User: The target is tRNA (cytidine(34)-2'-O)-methyltransferase from Alphaproteobacteria, and the binder is a nanobody. Which surface of the target does the nanobody cover?
Target sequence: MTMNPTFEIVLFQPEIPPNTGNIIRLCANTGSRLHLIKPLGFDLSNKSLRRAGLDYKKNVEIIIHNNLKSFFEKNSQQNIYMFTKFGNTSYEKVNYKHGDFLLFGSESKGYTDEVFKIMKNRIKIFIPMLPNSRSINLANSVSICLFEAWRQNSFDYFKIMK
Starting nanobody sequence: QVQLQESGGGLVQAGGSLRLSCAASGSISSDDPMGWYRQAPGKQREFVAISFGNVIIIAGSVKGRFTISRDNAKNTVYLQMNSLEPEDTAVYYCNVQAGGRSYWGQGTQVTVSA

Reply: It covers an edge strand, Val60 to His65, with a helix and loops beside it. The strand offers backbone for pairing and greasy side chains, Ile62 and Ile64. Nearby lie Leu44, Ser45, Leu49, Leu54 and the positively charged Arg50, with Tyr56 and two lysines at one end. Everything here, shapes and outcomes alike, comes from computer prediction; no experiment stands behind it.

The nanobody's second loop, CDR2, runs along that strand. Its residues 54, 56 and 58, and Gly60 just after, form backbone hydrogen bonds with the target, while the side chains of 55 and 57 rest on isoleucines. From CDR1, Asp32 forms a salt bridge with Arg50. Numbering is sequential along each chain, not an antibody scheme.

User: The first trial makes four substitutions in the nanobody: aspartate 31 to histidine, aspartate 32 to glutamate, asparagine 54 to glutamine and valine 55 to threonine. What happens?

Reply: Asp31 bonds through its backbone to the target's Arg50 and touches Leu54; Asp32 holds its salt bridge with Arg50. Asn54 pairs with the backbone of Gly53 and Val60, its side chain also reaching Tyr56 and Lys57. Val55 sits on Gly53 and Ile62. The variant is far inferior by the score, and the model finds no trustworthy placement for it. Threonine's polarity beside Ile62 may contribute, but four changes together leave the cause open. The starting design stays the best design so far.

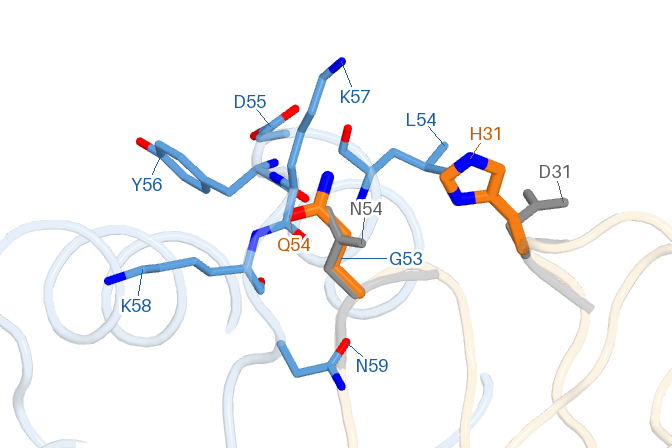
Asparagine 54 to glutamine and aspartate 31 to histidine, laid onto the earlier pose, near target residues Gly53 to Asn59; old side chains are gray, new ones orange and the target's blue. Each close-up shows one of several predicted models, with close polar atoms joined by dashes; the description keeps to bonds found in a majority of the models.

User: The next trial has one substitution, isoleucine 56 to proline. What does that position do?

Reply: Ile56, in the middle of CDR2, makes backbone hydrogen bonds with the target's Val60 and Ile62. With proline there, binding is predicted to diminish greatly, and no reliable pose emerges. The likely reason is that proline's backbone lacks the hydrogen other residues can offer to strand pairing. The starting design remains the one to build on.

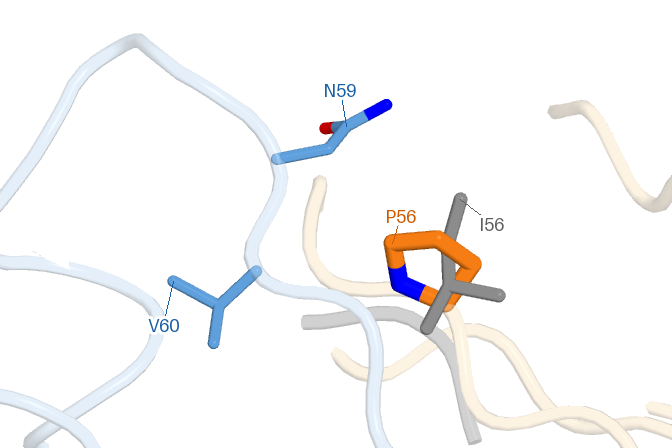
Isoleucine 56 to proline, laid onto the earlier pose, beside target residues Asn59 and Val60.

User: Now proline 33 to isoleucine, glycine 53 to asparagine, isoleucine 56 to leucine and isoleucine 57 to valine, all at once?

Reply: Pro33, in CDR1, rests on the target's Ser45 and Arg50. Gly53 makes only marginal contact with the target's own Gly53. Ile56 supplies backbone pairing, and Ile57 lies against Leu44, Ile62 and Ile64. Together the substitutions bring a large predicted loss, again without a dependable pose. The old contacts don't explain it: three of the four swaps keep or add greasy character, and none is tested alone here. Nothing is carried forward.

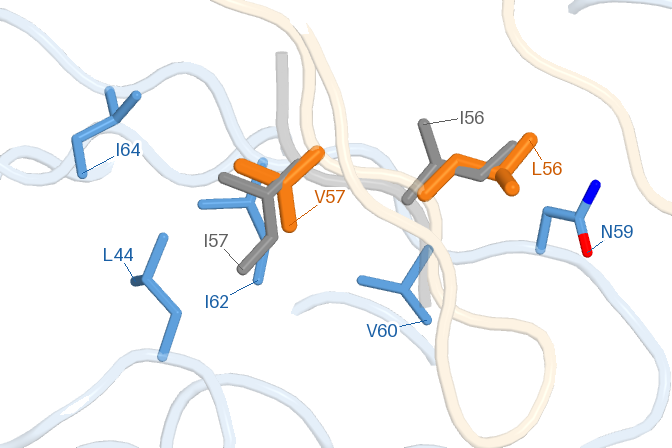
Isoleucine 57 to valine and isoleucine 56 to leucine, laid onto the earlier pose, near target residues Leu44, Val60, Ile62 and Ile64.

User: Another group: aspartate 32 to glutamate, phenylalanine 52 to tryptophan, isoleucine 56 to threonine and isoleucine 57 to serine.

Reply: Asp32 pairs with the target's Arg50, Phe52 covers Leu49 and Arg50, Ile56 holds the strand through its backbone, and Ile57 fills space against Leu44, Ile62 and Ile64. This variant is inferior by the score, and by a wide margin; its placement can't be trusted. Serine, small and polar, probably suits that greasy patch poorly, though the other three changes may share the blame. The best design so far is unchanged.

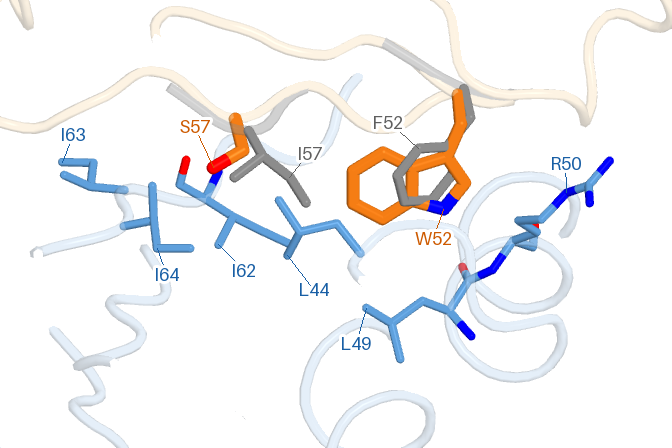
Phenylalanine 52 to tryptophan and isoleucine 57 to serine, laid onto the earlier pose, near target residues Leu44, Leu49, Arg50, Ile62 and Ile64.

User: What about phenylalanine 52 to arginine by itself?

Reply: Phe52, in CDR2, lies over the target's Leu49 and Arg50. Arginine gives a predicted loss, plain but not among the largest. Its side chain hydrogen-bonds to the backbone of Leu49 and still touches Arg50, yet Pro33 loses Ser45, and Asn54 loses its backbone bond with the target's Gly53. One probable cause is that a positive charge is unwelcome next to Arg50. Phe52 stays.

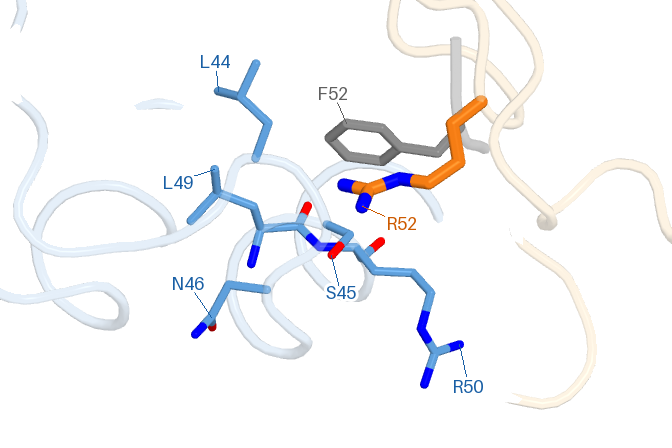
Phenylalanine 52 to arginine, near target residues Leu44, Ser45, Leu49 and Arg50.

User: Next, aspartate 31 to asparagine, aspartate 32 to glycine, phenylalanine 52 to tyrosine and glycine 53 to tyrosine.

Reply: The two aspartates both engage the target's Arg50, Asp31 by backbone and Asp32 by charge. Phe52 covers Leu49 and Arg50, and the nanobody's Gly53 hardly meets the target. Predicted binding falls sharply, with no pose to rely on. Glycine at 32 can't form the salt bridge with Arg50, which may matter most, but the group hides each share. The starting design still leads.

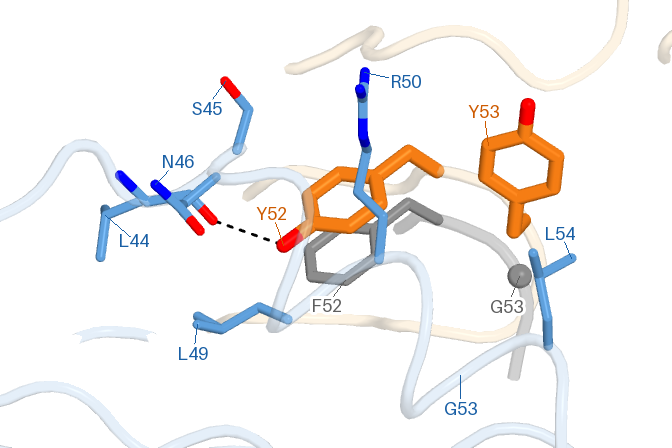
Phenylalanine 52 to tyrosine and glycine 53 to tyrosine, near target residues Leu44, Leu49, Arg50, Gly53 and Leu54.

User: And asparagine 54 to tyrosine alone?

Reply: Asn54 pairs by backbone with the target's Gly53 and Val60, and its side chain hydrogen-bonds to the backbone of Tyr56 and touches Lys57. Tyrosine is superior by the score and becomes part of the best design so far. Both backbone pairings survive. The side-chain hydrogen bond goes, but the new ring lies against Tyr56, Lys57 and Lys58. The larger aromatic surface probably more than repays the lost bond.

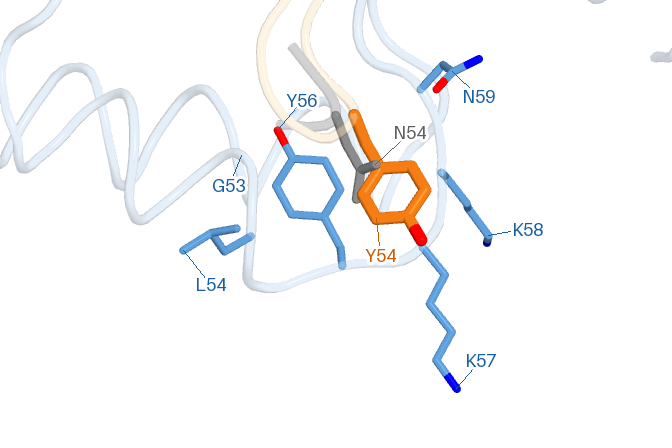
Asparagine 54 to tyrosine, near target residues Gly53, Tyr56, Lys57 and Lys58.

User: Starting from the design with Tyr54, take aspartate 31 to threonine, tyrosine 54 to phenylalanine, isoleucine 56 to leucine and isoleucine 57 to tyrosine.

Reply: Asp31 meets the target's Arg50 and Leu54, Tyr54 covers Tyr56 and the two lysines, Ile56 pairs by backbone, and Ile57 sits among Leu44, Ile62 and Ile64. The combination is predicted to diminish binding severely, and the model can't place it with confidence. Tyrosine at 57 is much bulkier than isoleucine and may not fit, though this trial can't isolate it. Tyr54 remains in the best design so far.

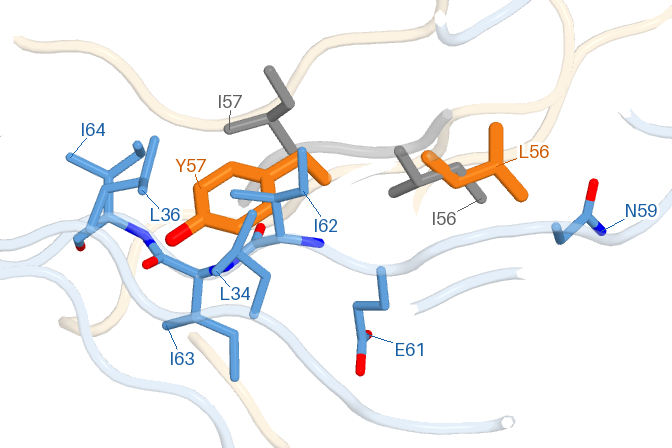
Isoleucine 57 to tyrosine and isoleucine 56 to leucine, laid onto the earlier pose, near target residues Leu36, Asn59, Ile62 and Ile64.

User: Position 56 again, this time isoleucine to phenylalanine and nothing else?

Reply: Ile56 contributes backbone bonds with the target's Val60 and Ile62, with no notable side-chain contact. Phenylalanine is predicted to boost binding, and it is carried forward alongside Tyr54. The backbone bonds persist, while the ring now touches Met1 and Asn59. Its greater size likely lets it reach surface that isoleucine leaves uncovered.

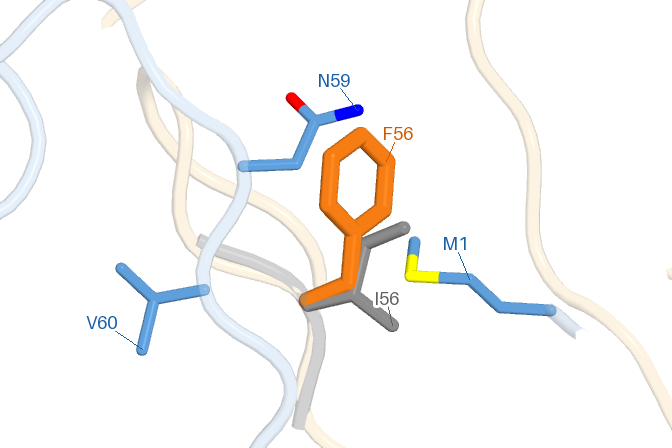
Isoleucine 56 to phenylalanine, near target residues Met1, Asn59 and Val60.

User: On top of that, phenylalanine 52 to proline, glycine 53 to leucine, tyrosine 54 to phenylalanine and isoleucine 58 to valine?

Reply: Phe52 covers the target's Leu49 and Arg50; the nanobody's Gly53 grazes the target's Gly53 and Leu54. Tyr54 lies on Tyr56 and the lysines, and Ile58 forms backbone bonds with Ile62 and Ile64. The result is a large predicted loss, with the binding pose left uncertain. Proline offers less surface than phenylalanine at 52, a possible factor among four. The best design so far keeps Tyr54 and Phe56.

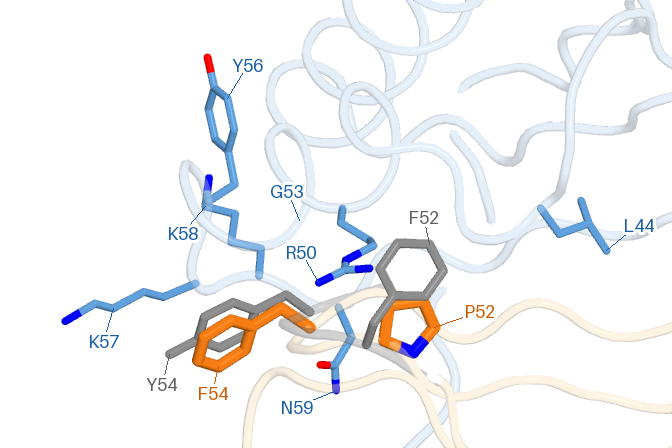
Tyrosine 54 to phenylalanine and phenylalanine 52 to proline, near target residues Leu44, Arg50, Tyr56, Lys57 and Lys58.

User: Then aspartate 32 to tyrosine, glycine 53 to valine, tyrosine 54 to threonine and isoleucine 58 to threonine.

Reply: The old roles are the salt bridge to the target's Arg50 from Asp32, slight contact from Gly53, the aromatic cover from Tyr54, and backbone pairing from Ile58. This variant, too, is far inferior by the score and lacks a believable pose. Losing the negative charge opposite Arg50 is a reasonable suspect, but not an isolated one. None of the four is kept.

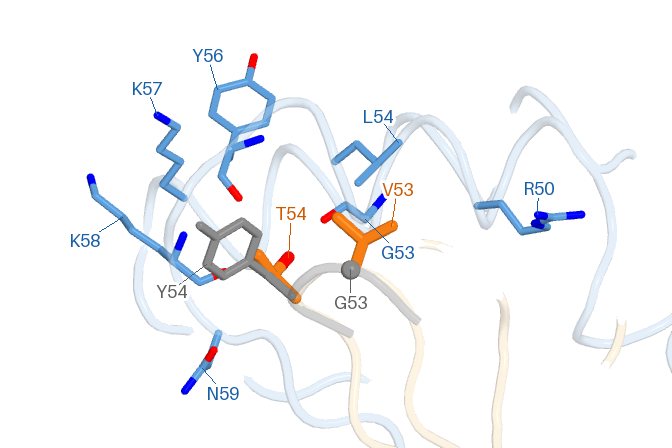
Tyrosine 54 to threonine and glycine 53 to valine, laid onto the earlier pose, near target residues Gly53, Leu54, Tyr56, Lys57 and Lys58.

User: How about aspartate 31 to glutamate alone?

Reply: In the best design so far, Asp31 both bonds by backbone and forms a salt bridge with the target's Arg50, besides touching Leu54. Glutamate leaves predicted binding essentially level. Only the Leu54 contact remains, so two links to Arg50 vanish at little cost, perhaps because neighboring Asp32 still supplies negative charge there. Asp31 is retained.

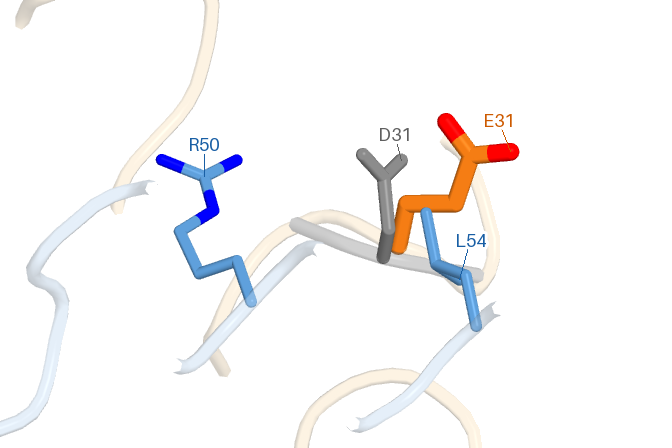
Aspartate 31 to glutamate, near target residues Arg50 and Leu54.

User: And isoleucine 57 to tryptophan, also alone?

Reply: Ile57 lies against the target's Leu44, Ile62 and Ile64. Tryptophan brings a large predicted loss, and the complex no longer has a well-defined pose. Being greasy isn't enough here: the side chain is probably too big for the space. Ile57 stays.

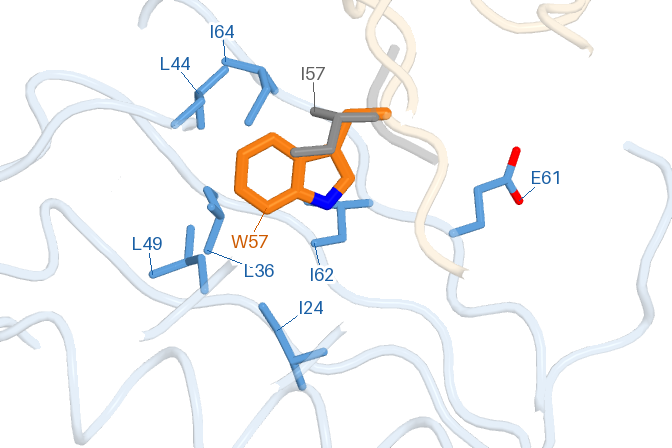
Isoleucine 57 to tryptophan, laid onto the earlier pose, near target residues Leu44, Leu49, Ile62 and Ile64.

User: A group once more: aspartate 31 to serine, proline 33 to isoleucine, isoleucine 57 to valine and alanine 59 to isoleucine.

Reply: Asp31 engages the target's Arg50 and Leu54, Pro33 touches Arg50, Ile57 covers Leu44, Ile62 and Ile64, and Ala59 only brushes Ile64. Together the four are superior by the score, and all are carried forward. Ser31 keeps just Leu54. Ile33 reaches Ser45 as well as Arg50, Val57 keeps both isoleucines, and Ile59 now lies firmly against Ile64. The nanobody's Ile50 gains Leu44, while Gln97 loses a hydrogen bond to Ser45. Added greasy surface at 59 may help, but no single change earns the credit. Two of these, at 33 and 57, also appear in an earlier losing group, so context matters.

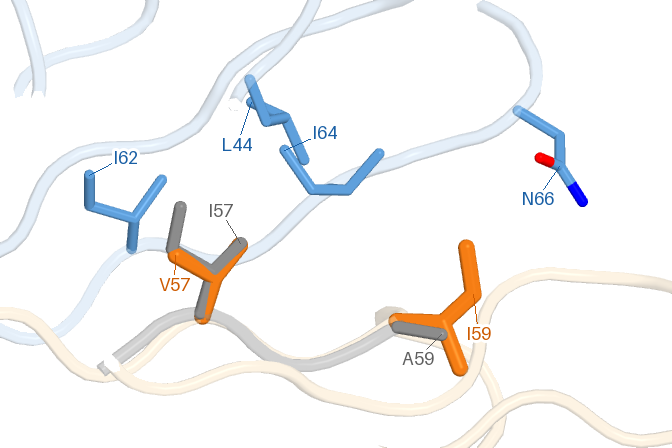
Isoleucine 57 to valine and alanine 59 to isoleucine, near target residues Leu44, Ile62, Ile64 and Asn66.

User: Does glutamine 97 to arginine, in CDR3, change anything?

Reply: Gln97 now has only a faint contact with the target's Ser45. Arginine scores about the same, even though it forms a salt bridge with Asp43 and sits against Ser45. The charge attraction may be offset by the cost of stripping water from both partners. Gln97 is kept.

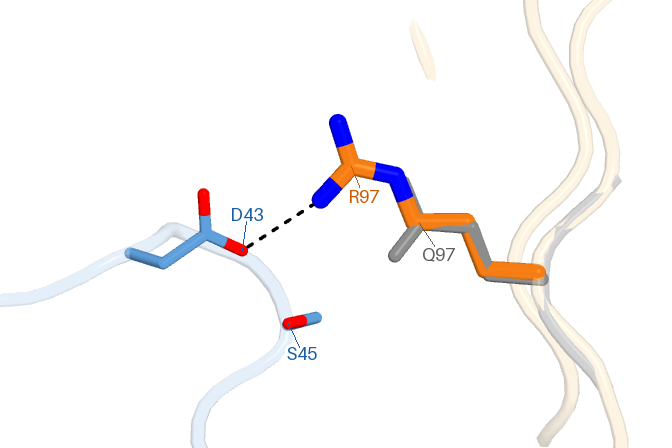
Glutamine 97 to arginine, near target residues Asp43 and Ser45.

User: And isoleucine 50 to valine?

Reply: Ile50 touches the target's Leu44. Valine makes no real difference to predicted binding, though its contact with Leu44 becomes slight. The side chain is only a little smaller, which fits so small an effect. The best design so far retains Ile50.

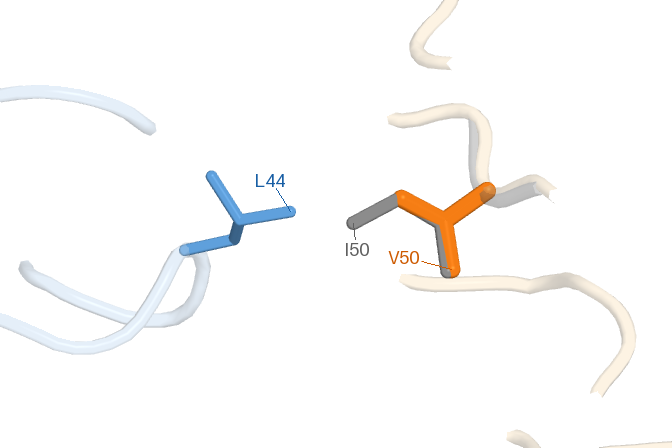
Isoleucine 50 to valine, near target residue Leu44.

User: Next come aspartate 32 to tyrosine, phenylalanine 52 to arginine, valine 55 to isoleucine and isoleucine 59 to valine.

Reply: Asp32 holds the target's Arg50 by charge, Phe52 covers Leu49 and Arg50, Val55 meets Ile62, and Ile59 meets Ile64. Predicted binding drops by a large amount. Tyr32 finds no lasting partner. Arg52 hydrogen-bonds to the backbone of Leu44 and Ser45 but crowds Arg50 with like charge. Ile55 gains Ile24 and Gly53, whereas Val59 weakens its hold on Ile64. Elsewhere, Ser31 loses Leu54, Phe47 loses Ile64, and Tyr54 loses its bond with Gly53. Swapping negative for positive charge around Arg50 is the likeliest problem, though the group doesn't prove it. All four are dropped.

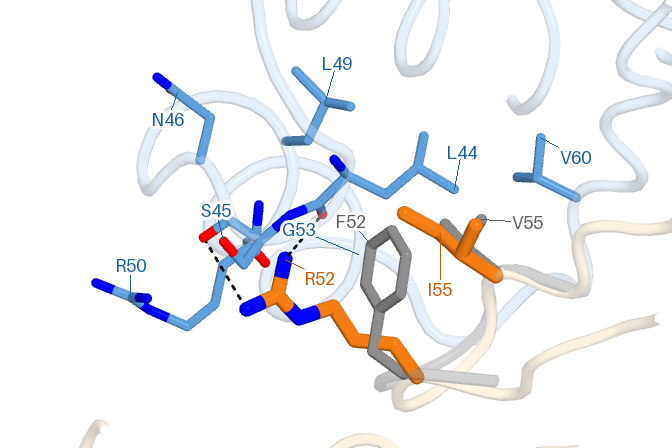
Phenylalanine 52 to arginine and valine 55 to isoleucine, near target residues Leu44, Ser45, Leu49, Arg50 and Gly53.

User: What does valine 57 to tyrosine do by itself?

Reply: Val57 rests on the target's Ile62 and Ile64. Tyrosine is far inferior by the score, although it touches Leu44 as well as both isoleucines, and Val55 and Ile58 gain contacts with Gly53 and Ile63. The contacts don't explain the loss; strain from the bulky ring is one possibility. Val57 stays.

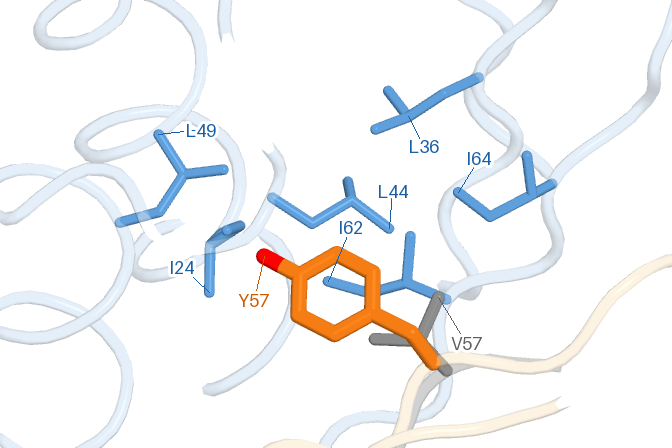
Valine 57 to tyrosine, near target residues Leu44, Leu49, Ile62 and Ile64.

User: Which design leads after all of these, and how does it compare with the start?

Reply: The design with Ser31, Ile33, Tyr54, Phe56, Val57 and Ile59 is the overall best, far superior to the start by the score, and its predicted interface is confident.
Best nanobody sequence: QVQLQESGGGLVQAGGSLRLSCAASGSISSSDIMGWYRQAPGKQREFVAISFGYVFVIIGSVKGRFTISRDNAKNTVYLQMNSLEPEDTAVYYCNVQAGGRSYWGQGTQVTVSA

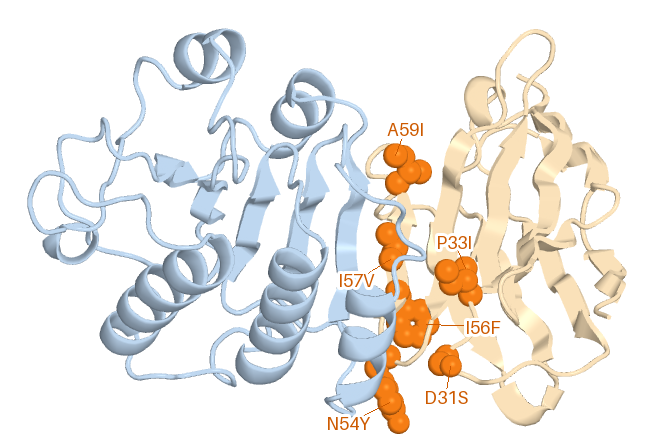
The whole final complex, with the target pale blue, the nanobody pale orange and the side chains that differ from the start shown as orange spheres.

User: So what does this target want from a binder?

Reply: The predictions favor a strand laid along the target's Val60 to Ile64, paired through the backbone at nanobody positions 54, 56, 58 and 60. Proline is to be avoided at 56. Large aromatics suit two of these positions: tyrosine at 54, over Tyr56 and the lysines, and phenylalanine at 56, near Asn59. Each helps when tested alone.

Position 57 wants a mid-sized greasy side chain, isoleucine or valine, against Ile62 and Ile64; tryptophan and tyrosine each fail there alone. Isoleucine at 59 and at 33 belongs to a winning group, so its own share is unknown.

Around Arg50, the predictions favor aspartate at 32 and phenylalanine at 52. Arginine at 52 loses on its own, while every replacement of Asp32 comes in a losing group, which makes that lesson suggestive rather than proven. Positions 31, 50 and 97 tolerate the single changes tried, so they look like poor places to seek large gains.